Fitting a nanobody to holo-[acyl-carrier-protein] synthase

This site on a Planctomycetaceae holo-[acyl-carrier-protein] synthase poses a problem of mixed chemistry. Its largely helical surface sets aromatic and aliphatic side chains among many arginines, so a binder has to cover greasy surface without stranding the charges beside it.

Target sequence: MGTSLCETIRIGRLIERHGERFLSRIYTPAEIIACRERTEYLQQFTMYWAIKDATVRAIGPYAGPGLSWREVLVQEDGNYRFEIVLRGELALVADRMKIGKIMVSAAHCRTMATANVIALHESLPAL

Starting nanobody: QVQLVESGGGLVQPGRSLRLSCAASGYTLSYAWVAWYRQAPGKQRELVASILGPDITDYADSVKGRFTISRDNGKNTVYLQMNSLKPEDTAVYYCNVIGTDYWGQGTQVTVSS

The predicted pose of the binder on its target:
């Protein structure tokens, strides 16, 4: 399990200071578009980062030094339900760990975002 | 379990330099958003510098140009190079992984003439 809590102002400072250089390092083009379409775009970026951070921490020590935050893709279905897609080295790690399902819970308020991620072994849950 | 250990603090004269280290075990810092905070007696803890990835840095205005944050992924360590130290830099310095409650125990930096 991984958890993350981030203040919106922290993300806002990086956007102010680094602009597209920061955004493109952390987010995919599709994620940038999705977040910018929201009135509360700073809160959206913060929540997406918290989801990415919580996902990496849920996979644990196998997230090596070459990790790109863009390898954790966040997809939202418009009902505040999130899907995680892993790419690159992180996807290979998840395959070695036999991860079959990733469950996500995330929320934000004006000033903060939080995320919780649970990675389940592919044999679980056996319904 | 995750541990962060700060080191490199000490007593120095104004104008001198120190390098602080934050070494992690049980957690990989290479992708992390790592921050240095400081807290002087009777004051609130304040953000000094942060690093996300290899080169996304931010600094408090009071230290900009004098302090440099960096990381060595081979040693799983984040550094704070503190140059041109002033008495107002006297504090306990802590490292933290932003997004978590992972904190070190702190290292004392004292700058006095």
């Amino acid at each position: 399990m991984g958890t993350s809590l981030c203040e919106t102002i922290r993300i806002g400072r990086l956007i102010e200071r680094h602009g597209e250089r920061f955004l493109s390092r952390i987010y995919t083009p599709a994620e940038i578009i999705a977040c910018r379409e929201r009135t509360e775009y700073l809160q959206q970026f913060t929540m997406y980062w918290a989801i990415k951070d919580a996902t990496v921490r849920a996979i644990g020590p196998y997230a090596g030094p070459g990790l790109s935050w863009r390898e954790v893709l966040v997809q939202e279905d418009g009902n505040y339900r999130f899907e995680i897609v892993l790419r690159g080295e992180l996807a290979l790690v998840a395959d070695r760990m036999k991860i079959g399902k990733i469950m996500v819970s995330a929320a934000h308020c004006r000033t903060m975002a939080t995320a919780n991620v649970i990675a389940l072994h592919e044999s679980l849950p056996a319904l | 379990q995750v541990q962060l250990v700060e080191s490199g603090g000490g007593l120095v004269q104004p104008g001198r330099s120190l390098r602080l280290s934050c070494a992690a075990s049980g957690y990989t810092l290479s992708y992390a958003w790592v921050a240095w905070y400081r807290q002087a007696p009777g004051k609130q803890r304040e953000l000094v510098a942060s690093i996300l990835g290899p080169d996304i840095t931010d600094y408090a205005d009071s230290v900009k140009g004098r302090f440099t944050i960096s990381r060595d992924n081979g040693k799983n360590t984040v550094y704070l190079q503190m140059n041109s130290l002033k008495p107002e830099d006297t504090a306990v310095y802590y490292c933290n992984v932003i997004g978590t409650d992972y904190w070190g125990q702190g290292t004392q930096v004292t700058v006095s003439s």

Numbering runs sequentially along each chain, with no antibody scheme, and swaps always refer to the binder. Every structure and outcome here is a computed prediction, not a measurement.

At the start, the binder's W33 and L52 cover hydrophobic parts of the target, while its D55 and D58 pair with arginines. Each round modifies the current lead and is judged against it.

Round 1. W33L is predicted to bind far worse. The CDR1 tryptophan lies against the target's R10, I11, L14 and W49, and with leucine no reliable pose emerges. Leucine is hydrophobic too, but probably too small to span what the indole covers.

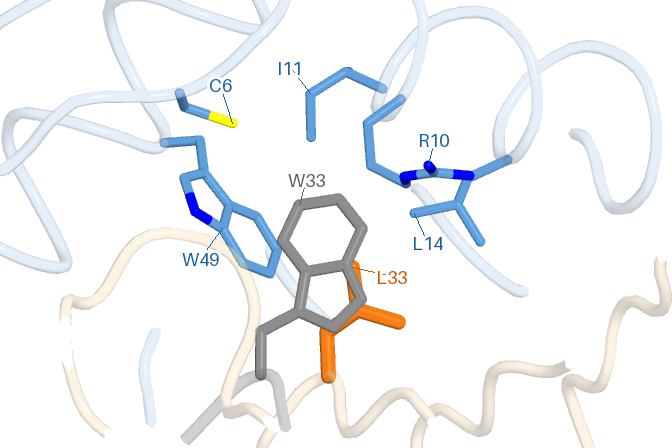
W33L near target R10, I11, L14 and W49, with the old side chain gray, the new one orange and target residues blue. Throughout, dashed lines are the polar contacts of just the one model drawn; the text counts only contacts that most of the models share.

Round 2. P54N is favored by the calculation and becomes the current lead. This CDR2 proline rests on the target's R25, whereas asparagine finds no lasting partner. Elsewhere, binder L47 picks up target R10, and binder S30 leaves target P65. Removing the proline may let the loop relax, but the contacts offer no clear explanation.

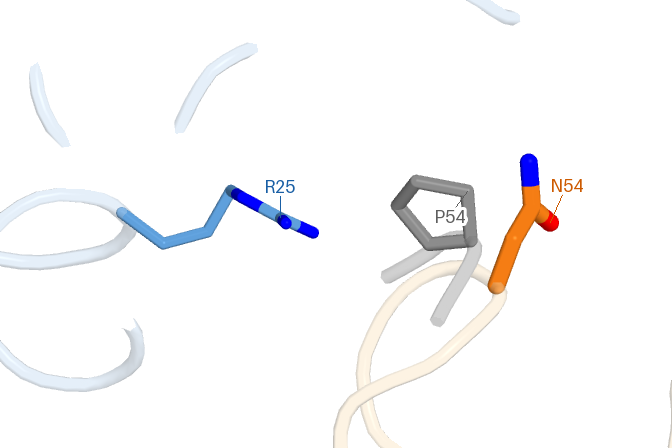
P54N beside target R25.

Round 3. T28L+W33M+T100Q is predicted to bind worse. Position 28 stays clear of the target. Methionine at 33 keeps the target's L14 and W49 but gives up R10 and I11. In CDR3, Q100 still leans on target R57 and adds hydrogen bonds to D53 and the backbone of T3. Losing the indole is a plausible cost, given round 1, though these swaps cannot be separated.

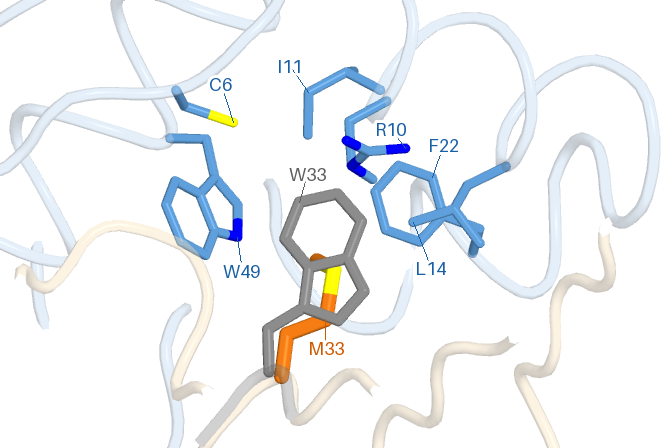
W33M with target R10, I11, L14, F22 and W49.

Round 4. Y31M+I56G+Y59S is strongly disfavored by the calculation, and its pose is uncertain. In the lead, Y31 covers the target's V56, L67 and W69, I56 meets L14, H18, R21 and F22, and the backbone of Y59 hydrogen-bonds to R13. Two rings and a branched side chain go at once, so no single swap can be blamed.

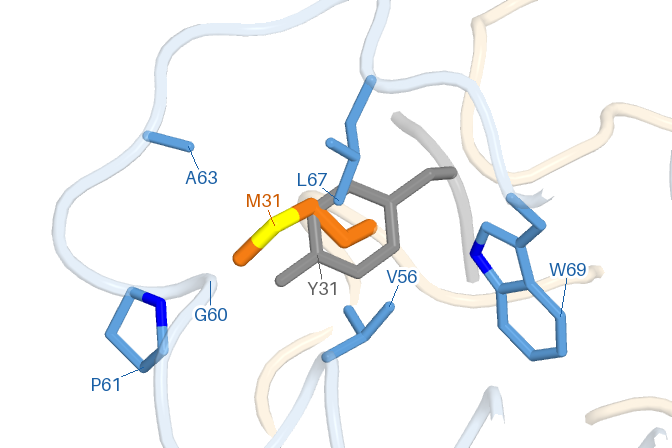
Y31M near target V56, L67 and W69.

Round 5. D58G is predicted to bind much worse. The CDR2 aspartate lies against the target's R13 and forms a salt bridge with it, and the glycine variant has no dependable placement. Glycine removes the countercharge and loosens the backbone, and either could matter.

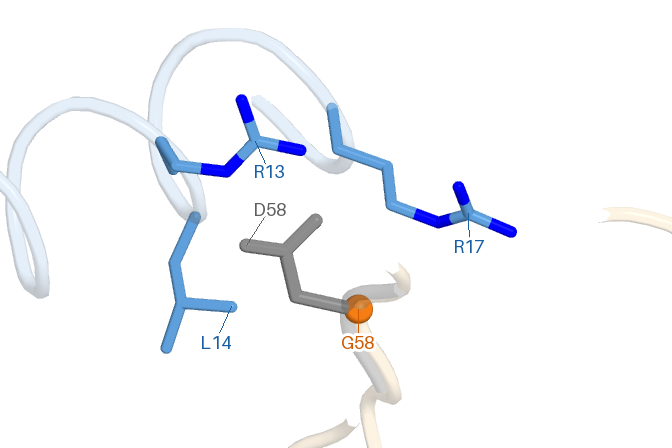
D58G laid onto the earlier design's pose, with target R13, L14 and R17.

Round 6. I56L is predicted to bind better and is carried forward. Leucine keeps the target's H18 and F22 and trades L14 and R21 for R25, while binder L52 takes over L14. The isomers differ only in where they branch, so the gain likely comes from how CDR2 fits against the helices.

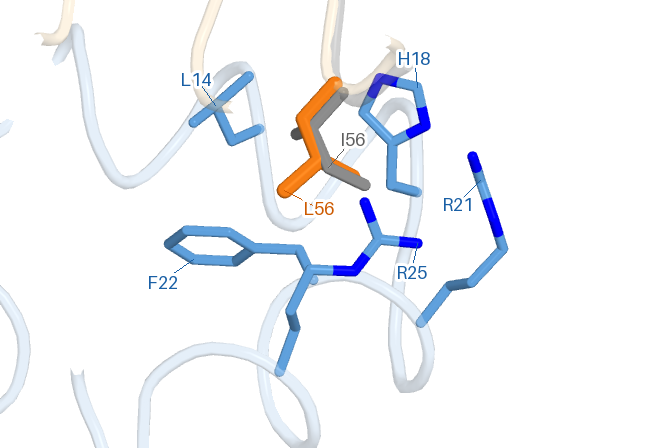
I56L among target L14, H18, R21, F22 and R25.

Round 7. The calculation disfavors Y31D. The tyrosine's packing against target V56 and L67 gives way to a salt bridge and a backbone hydrogen bond with R25, and the binder shifts. Its W33 moves from target R10 and I11 to F22 and I26, and its L52 from L14 to R25. In this background, the new contacts apparently do not repay those lost.

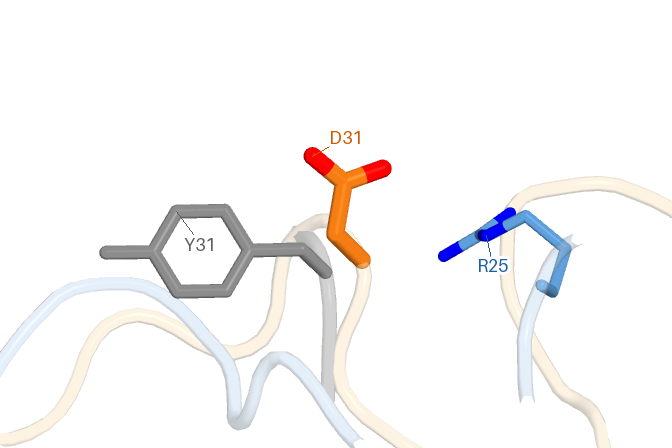
Y31D and target R25, with the old binder laid onto the new pose.

Round 8. L52A is predicted to bind far worse, with no trustworthy pose. This CDR2 leucine sits against the target's L14, F22 and I26, a thoroughly nonpolar patch. A lone methyl group would probably leave a gap there.

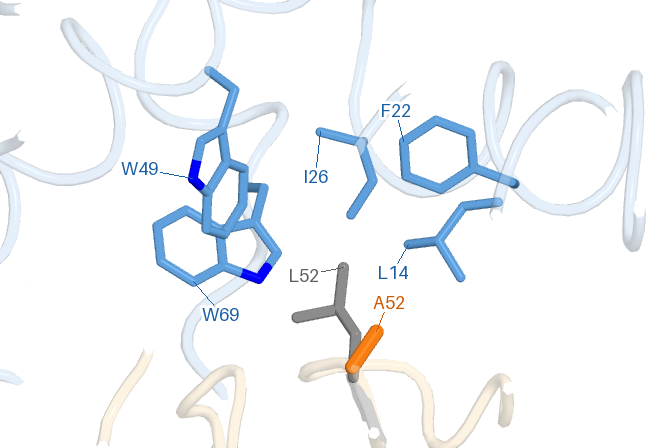
L52A laid onto the earlier design's pose, with target L14, F22, I26, W49 and W69.

Round 9. I98V is heavily disfavored by the calculation. The CDR3 isoleucine only grazes the target's C6, R10, D53 and R57, yet the valine variant cannot be placed reliably. Such light contacts do not account for so large an effect from one carbon.

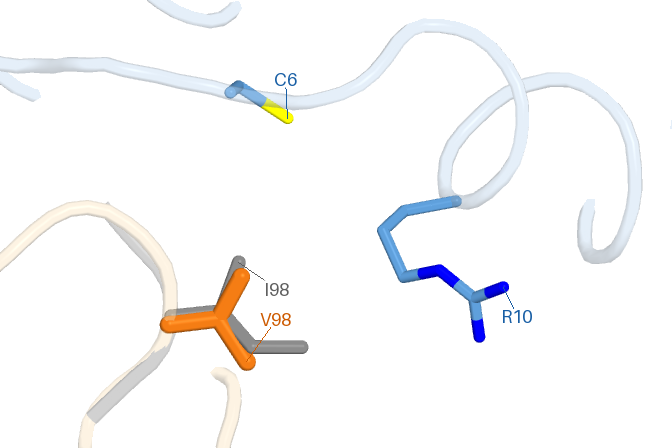
I98V laid onto the earlier design's pose, near target C6 and R10.

Round 10. Y31D+N54D+G99S is predicted to bind better and becomes the current lead. The binder shifts much as in round 7: D31 hydrogen-bonds through its backbone to target R25, and W33 leaves R10 and I11 for F22, I26 and now W69. D54 has no steady partner. In CDR3, G99 had a backbone hydrogen bond with target L5, whereas S99 hydrogen-bonds to D53 and W69 and nestles against V56 and W69. Since Y31D alone was disfavored, one or both companions must make the difference. Serine may anchor the shifted pose, and D54 may suit the arginine-rich surroundings, but neither is tested alone.

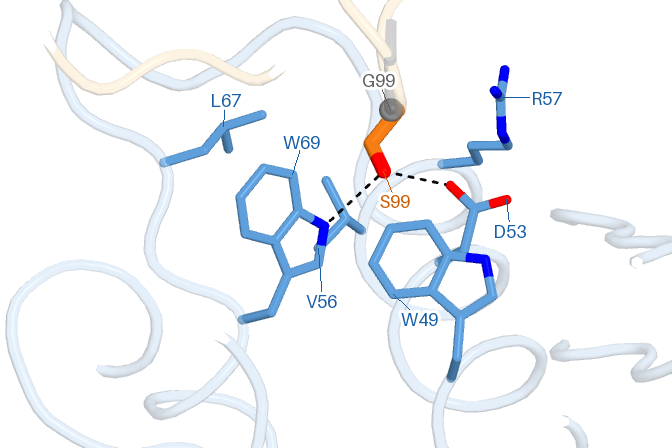
G99S with target W49, D53, V56 and W69, the old binder laid onto the new pose.

Round 11. L56D is predicted to bind far worse, leaving no well-defined complex. The leucine now rests on the target's H18 and R21. An acid might seem a natural partner for those two, but the position appears to need nonpolar packing against the ring and the arginine's stem.

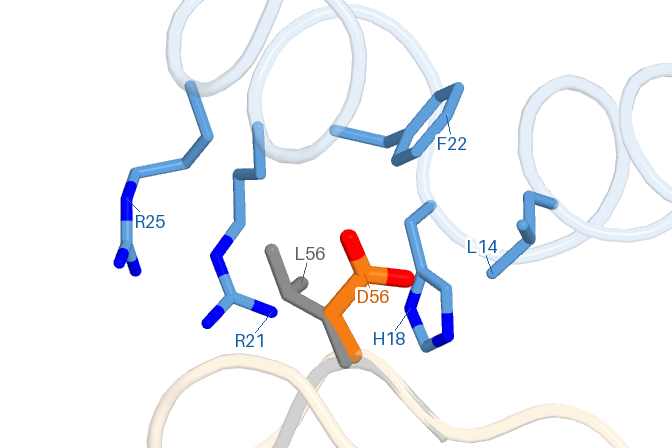
L56D laid onto the earlier design's pose, with target H18, R21 and F22.

Round 12. Y59F is predicted to bind about as well as the current lead, which stays in place. The CDR2 tyrosine only brushes target R13 and R17. Phenylalanine lies against R17 and makes a backbone hydrogen bond to R13, while binder D31 loses its bond to R25. The hydroxyl seems dispensable.

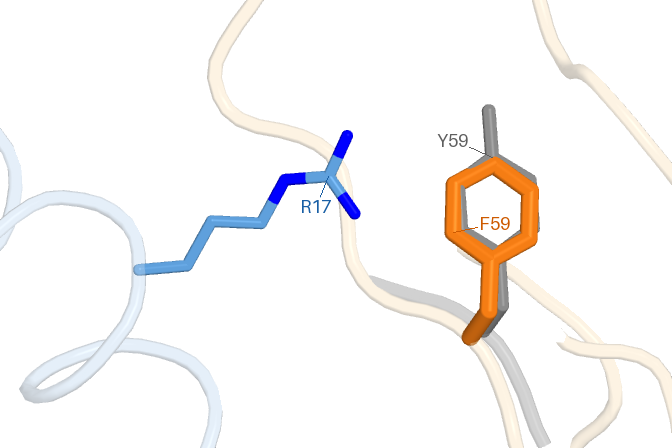
Y59F beside target R17.

Round 13. L52F+D55N+S99A is strongly disfavored by the calculation and yields no convincing pose. It enlarges the leucine that fits against target F22, R25, I26 and W69, neutralizes the partner of R21, and removes the hydroxyl that can bond to D53 and W69. Any of these could be responsible.

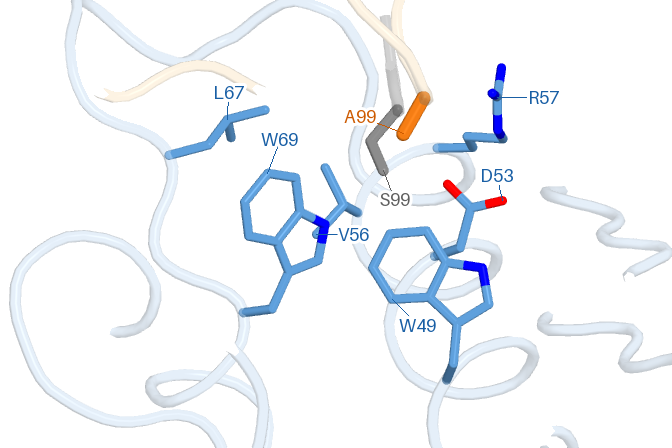
S99A laid onto the earlier design's pose, with target D53, V56 and W69.

Round 14. G53E is predicted to bind much worse. The binder's glycine just skims target R25, so glutamate could in principle form a salt bridge, but no reliable pose results. The CDR2 turn may need glycine's backbone freedom, or may lack room for a side chain.

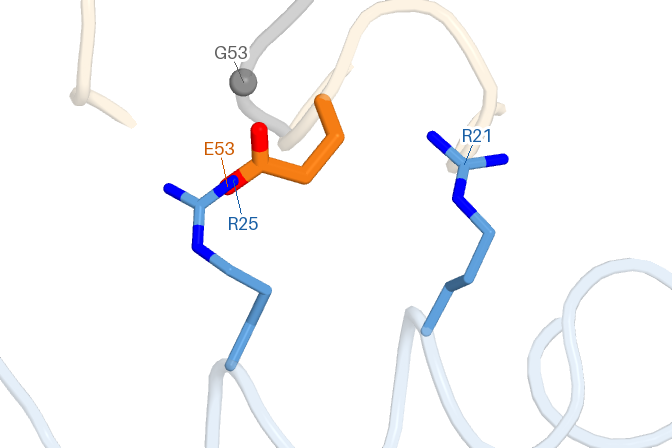
G53E laid onto the earlier design's pose, near target R21 and R25.

Round 15. The calculation strongly disfavors L56W. Leucine's packing against target H18 and R21 is replaced by no arrangement that can be trusted. The indole is probably too bulky, which together with round 11 suggests that both size and polarity matter here.

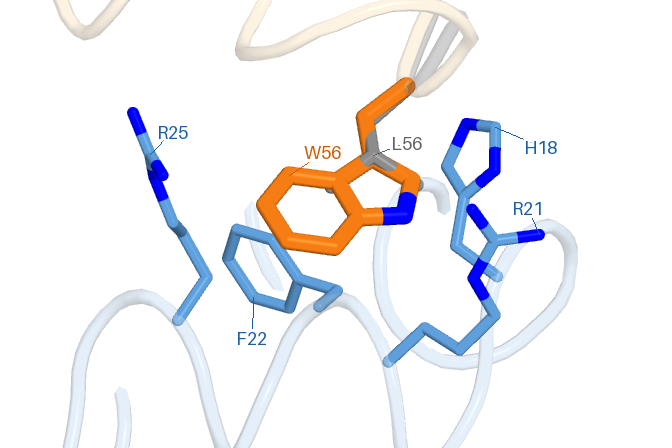
L56W with target H18, R21, F22 and R25.

Round 16. T28Y is predicted to bind far worse. Neither side chain at this CDR1 position holds a contact with the target. Binder D31 loses its backbone hydrogen bond to target R25, but that also happens in round 12 at no evident cost, so the contacts leave this result unexplained.

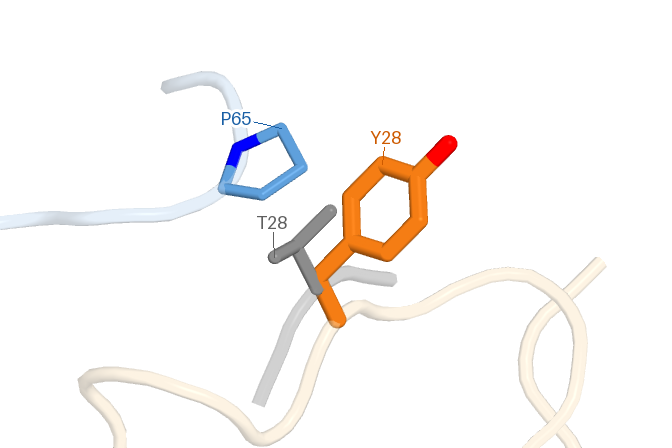
T28Y near target P65.

The best design is the one from round 10, carrying Y31D+P54D+I56L+G99S relative to the start. It is predicted to bind far better than the starting nanobody, and its interface is modelled with confidence.

Final sequence: QVQLVESGGGLVQPGRSLRLSCAASGYTLSDAWVAWYRQAPGKQRELVASILGDDLTDYADSVKGRFTISRDNGKNTVYLQMNSLKPEDTAVYYCNVISTDYWGQGTQVTVSS

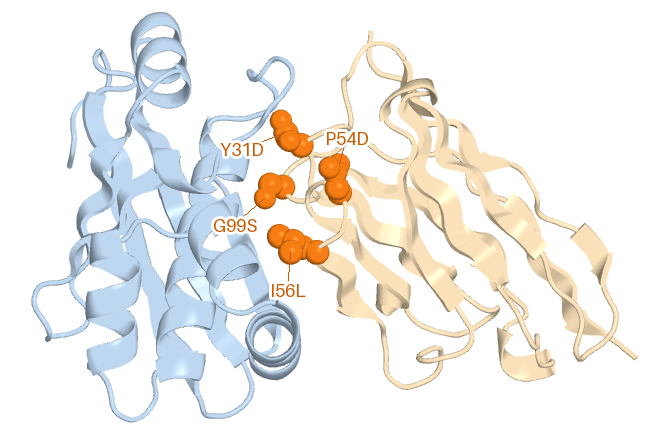
The final complex, with the target pale blue, the binder pale orange and side chains that differ from the start as orange spheres.

Against this target, the predictions favor a closely fitted hydrophobic core. Binder position 33 does best as tryptophan, spanning the target's L14, F22, I26, W49 and W69. Leucine suits 52, against F22, I26 and W69, and also 56, against H18 and R21. Isoleucine is preferred to valine at 98, which ends up against target W49.

Around that core, the favored design pairs binder D58 with target R13 and binder D55 with R21, although only D58 is tested alone. A small hydroxyl at binder 99 reaches target D53 and W69, and aspartate at 31 is favored only in the company of D54 and S99.

The calculations argue against shrinking 33, 52 or 98, putting an acid or a large ring at 56, stripping 58 to glycine, or placing tyrosine at 28. They also caution against adding an acid simply because an arginine is near: on their own, such swaps at 31, 53 and 56 are all predicted to bind worse.